Side-chain requirements of a nanobody against ribosomal RNA small subunit methyltransferase E

Burying a protein surface pays where nonpolar groups fit closely, but it costs wherever a polar group gives up water without finding a new partner. Ribosomal RNA small subunit methyltransferase E from Flavobacteriales poses this problem at a site where strands, loops and helices meet, mixing greasy, polar and charged groups. All structures and effects described here are computed, not measured, with each effect resting on a structure prediction model's assessment of the interface.

Target sequence: MHHFWGLRQGSNLILSEEEARHARSVLRINDGDPVRVLDGLGSAWDGPIRFVGKREAVVADAVELPNYGTVSGHLHLYLAPTKNADRTEWLLEKAVEMGIHAVTLLECARSERKHLKHDRLVRVMQAACKQSQKGLLPVLNGPIPFNQAVAQCTESRKAIAALVEGSKSSFLPSELRTSPDHSWAVFIGPEGDFTPAEVDEAQRAGFDLVHLGPHRLRTETAGLYAVAAFAQRSENV

Starting nanobody: DVQLVESGGGLVQPGGSLRLSCAASESFFYTIPMAWYRQGPGEQRELVAVIMFLGITIYADSVKGRFTISRDNAKNMVYLLMSNLRPEDTAVYYCNRYRGGPWGQGTQVTVSS

Numbering is sequential along each chain and follows no antibody convention. Mutations are always in the binder, mostly in its binding loops, CDR1 to CDR3. Each variant is built on and compared with the reference, the best design so far. The first reference is the starting nanobody, which the model cannot place on the target with confidence.

1. The L54K/I56K/R99Y variant is predicted to bind the target less avidly than the reference. Lysines replace aliphatic side chains in CDR2, while CDR3 trades a positive charge for an aromatic ring. Neither design has a reliable pose, so contacts cannot explain the decline.

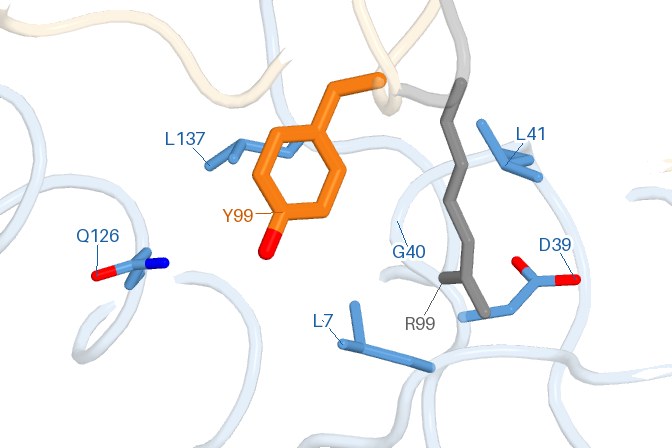
R99Y near target Leu7, Asp39 and Leu41, with the old binder laid onto the new pose; in the close-ups, old side chains are gray, new ones orange and target residues blue. In every panel, a dashed line is a polar contact in that particular model; the description keeps to bonds found in a majority of the models.

2. With T31V/I56L/T57S, the binder is expected to hold the target more loosely. Position 31 in CDR1 loses its hydroxyl, and CDR2 has a branch moved at 56 and a methyl removed at 57. These conservative changes leave the placement unresolved.

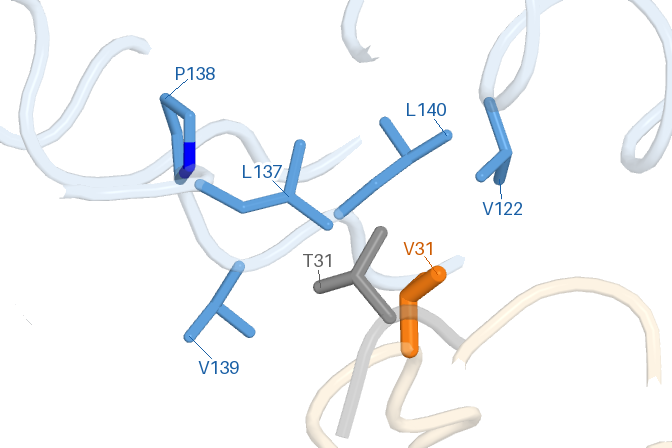
T31V with target Val122, Leu137, Pro138 and Leu140.

3. Against the target, the Y30F/M52R/I58T form performs worse than the reference in the prediction. CDR1 loses a phenolic hydroxyl, and CDR2 becomes more polar at both mutated sites. No trustworthy interface emerges from which to read a cause.

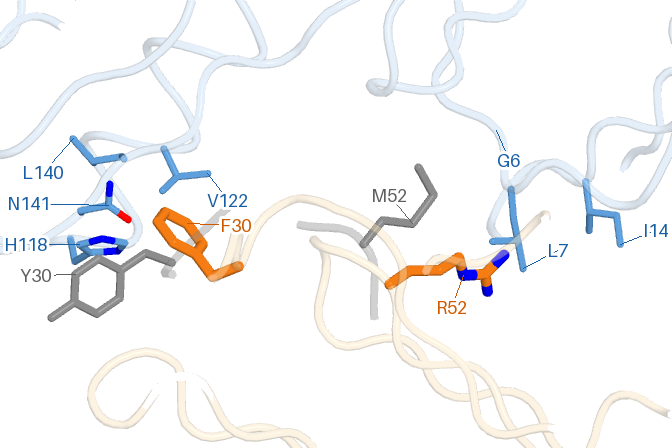
Y30F/M52R with target Gly6, Leu7, His118 and Val122.

4. With F29L/M52R/G100S, the modelled complex seems more loosely bound. Arg52 recurs, now with a smaller hydrophobe in CDR1 and a less flexible CDR3 backbone. Its repeated appearance casts suspicion on it, but it is never tested alone and the pose remains uncertain.

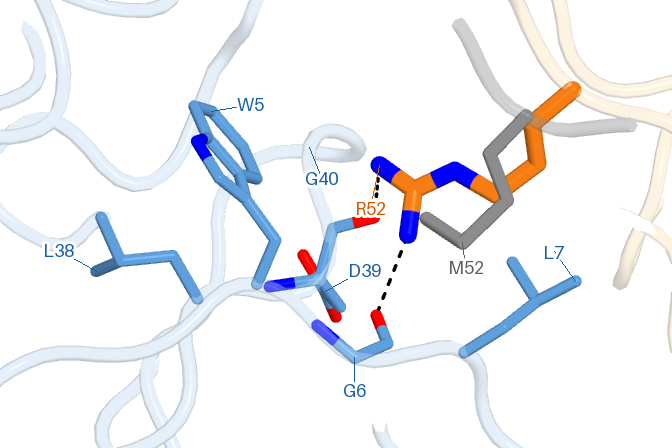
M52R with target Trp5, Gly6, Leu7 and Asp39.

5. The predicted consequence of F29Y/Y30R/M52T is weakened binding. CDR1 gains a hydroxyl and a charge, and position 52 becomes small and β-branched. There is again no dependable pose to interpret, and the starting design remains the reference.

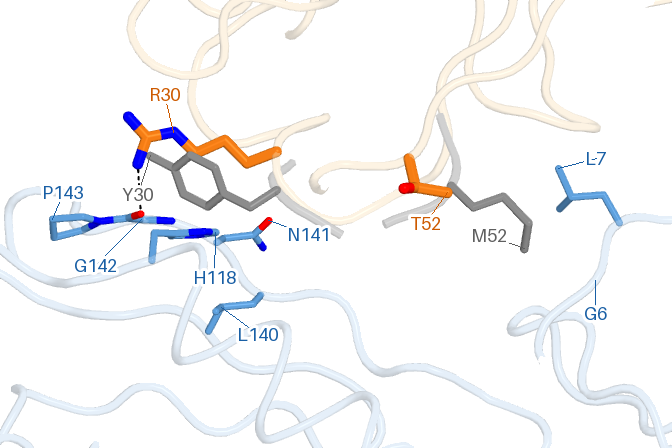
Y30R/M52T with target Gly6, Leu7, His118 and Asn141.

6. F28Y/M52N/I56V is predicted to render the binder far more potent at binding the target, and this variant becomes the reference. A defined pose now appears. In CDR2, Asn52 rests against target Leu7, and Val56 packs on target Leu7, Ile14 and Ser16, while Tyr28 in CDR1 only grazes target Asn141. Shorter side chains may let CDR2 settle against these largely nonpolar strand residues, although no single mutation can be credited.

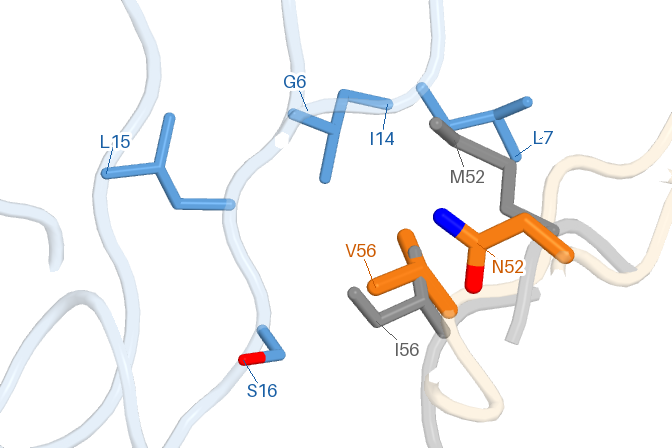
I56V/M52N with target Gly6, Leu7, Ile14 and Ser16, the old binder laid onto the new pose.

7. The T31Q/F53A/R99E variant is predicted to bind less avidly than the reference. Binder Thr31 packs on target Val122 and Leu137 and hydrogen-bonds to the backbone of Pro138, whereas the longer glutamine makes only glancing contacts. Phe53 lies against target Trp5, Gln126 and Leu137, but alanine offers just a backbone hydrogen bond to Gln126. Glu99 removes the like-charge pairing of Arg99 with target Arg8, yet hardly touches that residue. The pose shifts, and the lost packing probably outweighs any electrostatic relief.

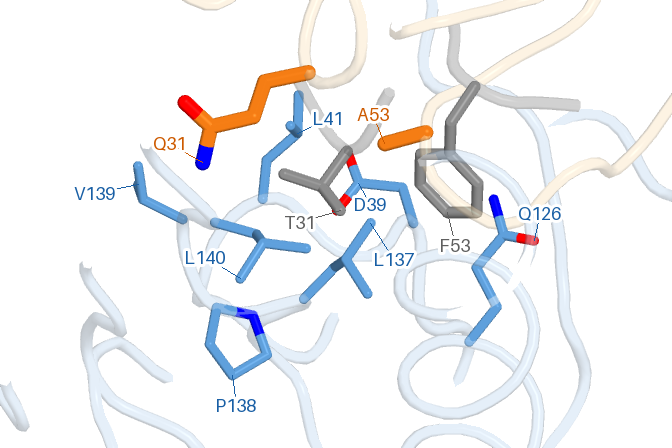
T31Q/F53A with target Gln126, Leu137, Pro138 and Val139.

8. With E26N/S27Y/V50Y, the binder is expected to hold the target much more loosely. In the reference, Glu26 is peripheral, Ser27 hydrogen-bonds to the backbone of target Gly142, and Val50 packs on target Leu7. The variant has no reliable pose. A tyrosine at 50 may crowd a space suited to valine, though the CDR1 changes could also contribute.

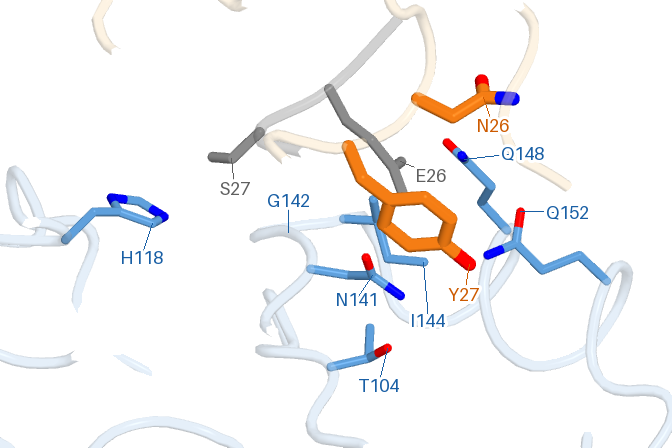
S27Y/E26N with target Asn141, Gly142 and Gln148, the variant laid onto the earlier design's pose.

9. Against the target, the Y30R/V56M/G100S form is predicted to perform far worse than the reference, and its placement becomes uncertain. Gly100 has no stable contact to lose, but Tyr30 packs on target His118 and Val122, and Val56 sits against target Leu7, Ile14 and Ser16. A charge on the helix face or a longer chain against the strands could plausibly disturb the fit.

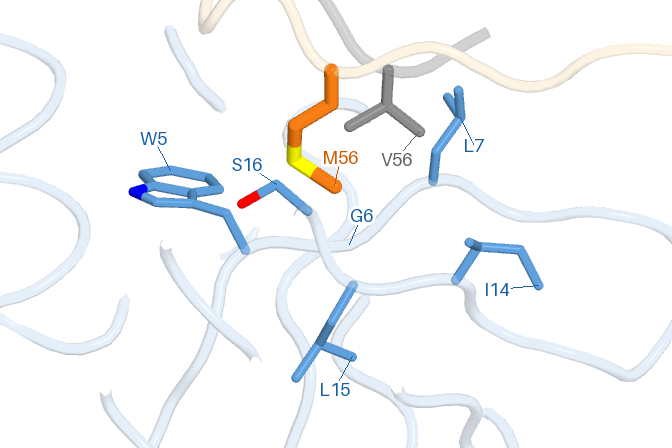
V56M with target Leu7, Ile14 and Ser16.

10. With Y30G/P33K/R99Q, the modelled complex seems much more loosely bound and has no dependable pose. Glycine removes the ring that meets the target helix, and lysine introduces a charge where Pro33 packs on target Leu41. Either could be costly, and neutralizing position 99 beside target Arg8 does not compensate.

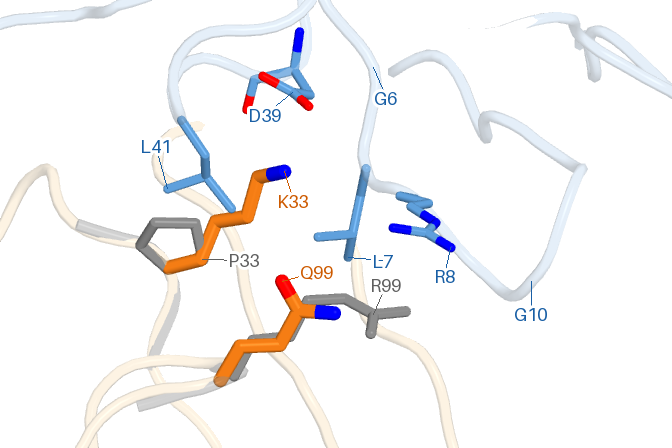
R99Q/P33K with target Arg8, Asp39 and Leu41, the variant laid onto the earlier design's pose.

11. The predicted consequence of P33D/F53H/Y59F is greatly weakened binding, with no credible pose. Tyr59 has no steady contact in the reference, so the likelier causes lie elsewhere. Aspartate brings a charge to the position facing target Leu41, and histidine offers a smaller, more polar ring to target Trp5 and Leu137. Both would be harder to strip of water than the residues they replace.

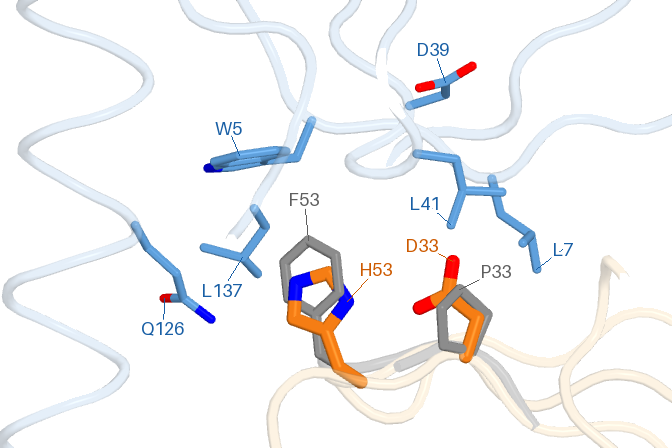
F53H/P33D with target Trp5, Leu41 and Leu137, the variant laid onto the earlier design's pose.

12. E26A/S27W/I58V may render the binder more potent in predicted binding, and the variant becomes the reference. Trp27 gives up the serine's hydrogen bond to target Gly142 but packs on Val139 and Asn141. Ala26 stays peripheral, and Val58 keeps target Leu7 and Gln9 while losing Ile14. Elsewhere, binder Tyr28 gains contact with Gly142, and Tyr98 moves from target Leu7 and Arg8 to Leu41. The indole's broad surface is a plausible source of the gain, which also suggests that bulk at 27 was not itself the problem in variant 8.

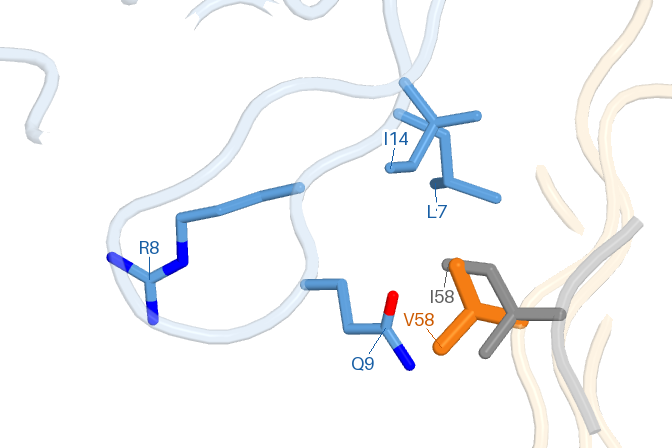
I58V with target Leu7, Gln9 and Ile14.

13. The Y28T/P33M/F53W variant is predicted to bind more avidly than the reference, and replaces it. Thr28 keeps the tyrosine's backbone hydrogen bond to target Asn141 and adds side-chain bonds to Asn141 and the backbone of Leu140 and Gly142. A hydroxyl close to the main chain seems well placed for this stretch. Met33 reaches target Leu7 as well as Leu41, and Trp53 retains target Trp5 and Leu137 while exchanging Gln126 for Gly40. Binder Ile32 and Asn52 lose some packing, but the mutations together appear to more than repay it.

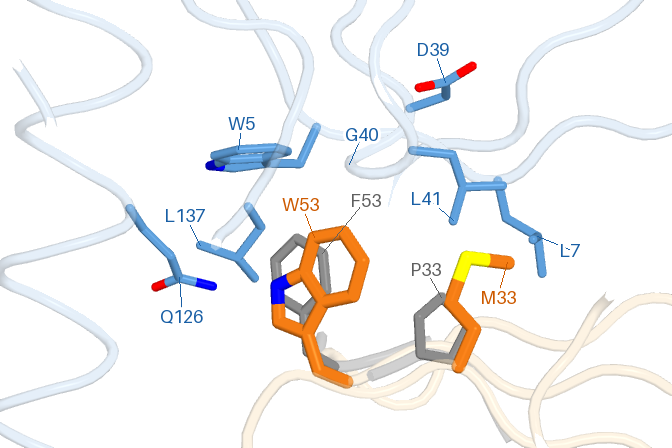
F53W/P33M with target Trp5, Leu7, Gly40, Leu41 and Leu137.

14. With T31H/M33I/Y98L, the binder is expected to hold the target more loosely. His31 preserves the threonine's packing and its bond to target Pro138, and even reaches Met125, but loses the backbone bond to Leu140. Ile33 meets the same leucines as methionine, whereas Leu98 only brushes target Leu41, which tyrosine packs against. Binder Trp27 and Thr28 also lose contacts with Asn141 and Gly142, respectively. Packing gained elsewhere apparently cannot offset the thinner hydrogen-bond network and the loss at 98.

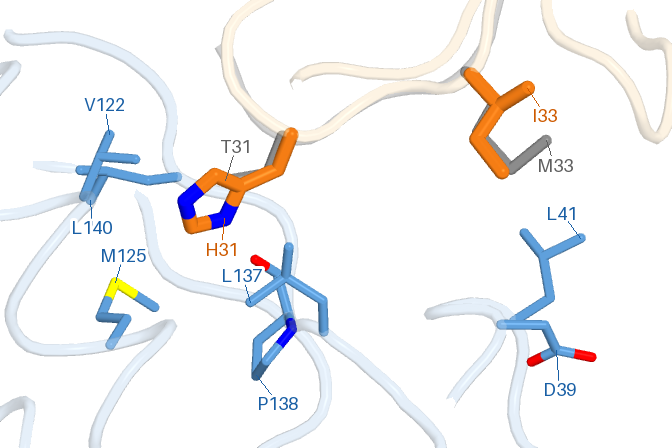
T31H/M33I with target Leu41, Met125, Pro138 and Leu140.

15. Against the target, the N52T/W53V/Y59T form is predicted to perform far worse than the reference, and no reliable pose survives. Asn52 and Tyr59 touch the target only lightly in the reference, whereas Trp53 spans target Trp5, Gly40 and Leu137. Valine is probably too small to fill that space, although Asn52 might also matter for the shape of CDR2.

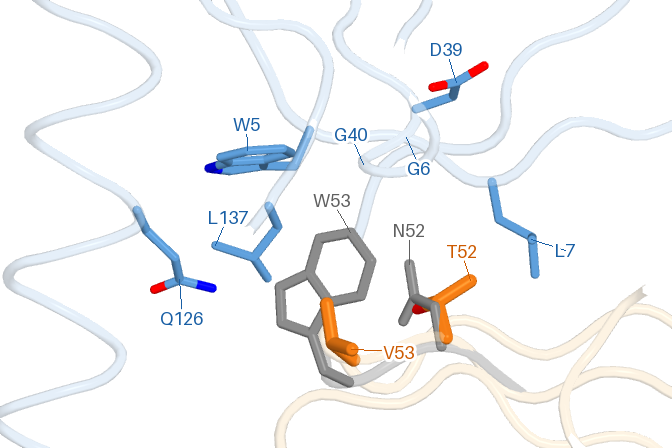
W53V/N52T with target Trp5, Gly6, Gly40 and Leu137, the variant laid onto the earlier design's pose.

16. With A26G/Y30V/Y98R, the modelled complex seems more loosely bound. Gly26 remains marginal, and Val30 keeps target His118 while adding Val122. Arg98 merely skims target Leu41, although its neighbour Arg99 now packs there, and binder Trp27 loses target Asn141. As in variant 14, replacing Tyr98 coincides with a decline, but the mixed gains and losses do not settle the cause.

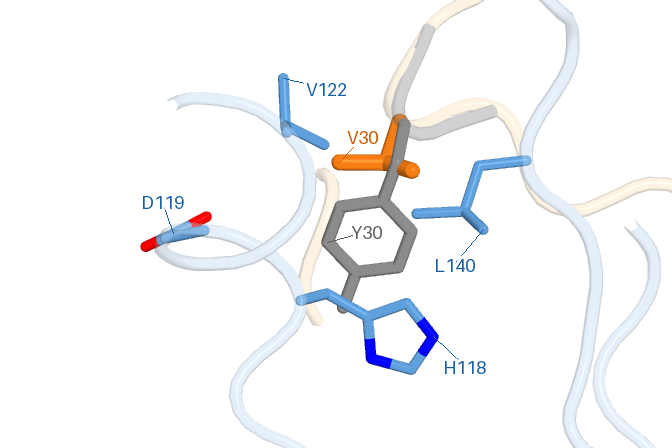
Y30V with target His118 and Val122.

17. The predicted consequence of W53Y/T57M/R99V is greatly weakened binding. Tyr53 abandons the tryptophan's contacts with target Trp5, Gly40 and Leu137, instead hydrogen-bonding to Asp119 and packing on Val122. Met57, like threonine, hardly touches target Leu7, while Val99 gains Leu41 and binder Thr28 loses its bond to Gly142. The vacated site at 53 is the likeliest cause, suggesting that an aromatic ring helps only if it stays seated there.

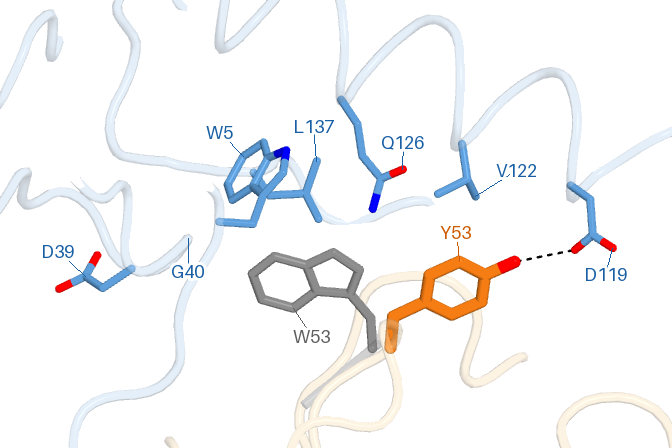
W53Y with target Trp5, Asp119, Val122 and Leu137.

The best design overall is variant 13, which carries E26A/S27W/F28T/P33M/M52N/F53W/I56V/I58V relative to the start. It has a confidently modelled interface and is predicted to bind far better than the starting nanobody.

Final sequence: DVQLVESGGGLVQPGGSLRLSCAASAWTFYTIMMAWYRQGPGEQRELVAVINWLGVTVYADSVKGRFTISRDNAKNMVYLLMSNLRPEDTAVYYCNRYRGGPWGQGTQVTVSS

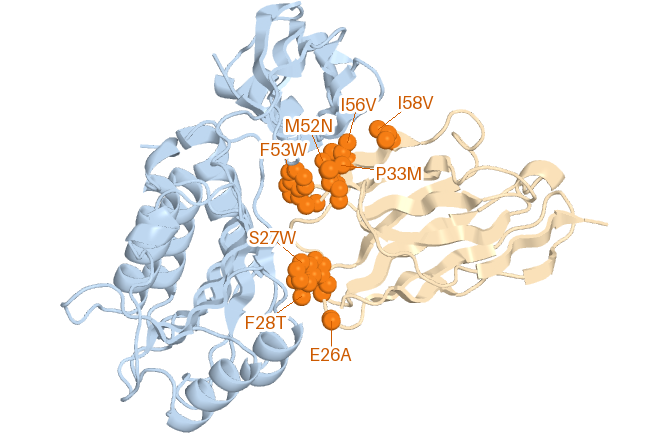
The final complex, with the target pale blue, the binder pale orange and side chains that differ from the start shown as orange spheres.

Because every variant combines mutations, the preferences at single positions remain inferences. The predictions favor an interface carried mainly by CDR1 and CDR2. In CDR1, short hydroxyl-bearing side chains, Thr28 and Thr31, satisfy the target backbone between Pro138 and Gly142, while Trp27 covers target Val139 and Asn141 and Tyr30 rests on His118. The target's Leu7 and Leu41 call for nonpolar partners: Met33 bridges them, compact valines at 50, 56 and 58 surround Leu7, and Tyr98 from CDR3 lies against Leu41. Position 53 favors a large, hydrophobic ring, tryptophan or phenylalanine, against target Trp5 and Leu137, with asparagine retained beside it at 52.

The predictions disfavor variants with charge at 30 or 33, longer side chains at 31, extra bulk at 50 or 56, small or hydroxyl-bearing side chains or histidine at 53, and replacements for Tyr98. They favor keeping the threonine hydrogen bonds and the nonpolar packing intact together.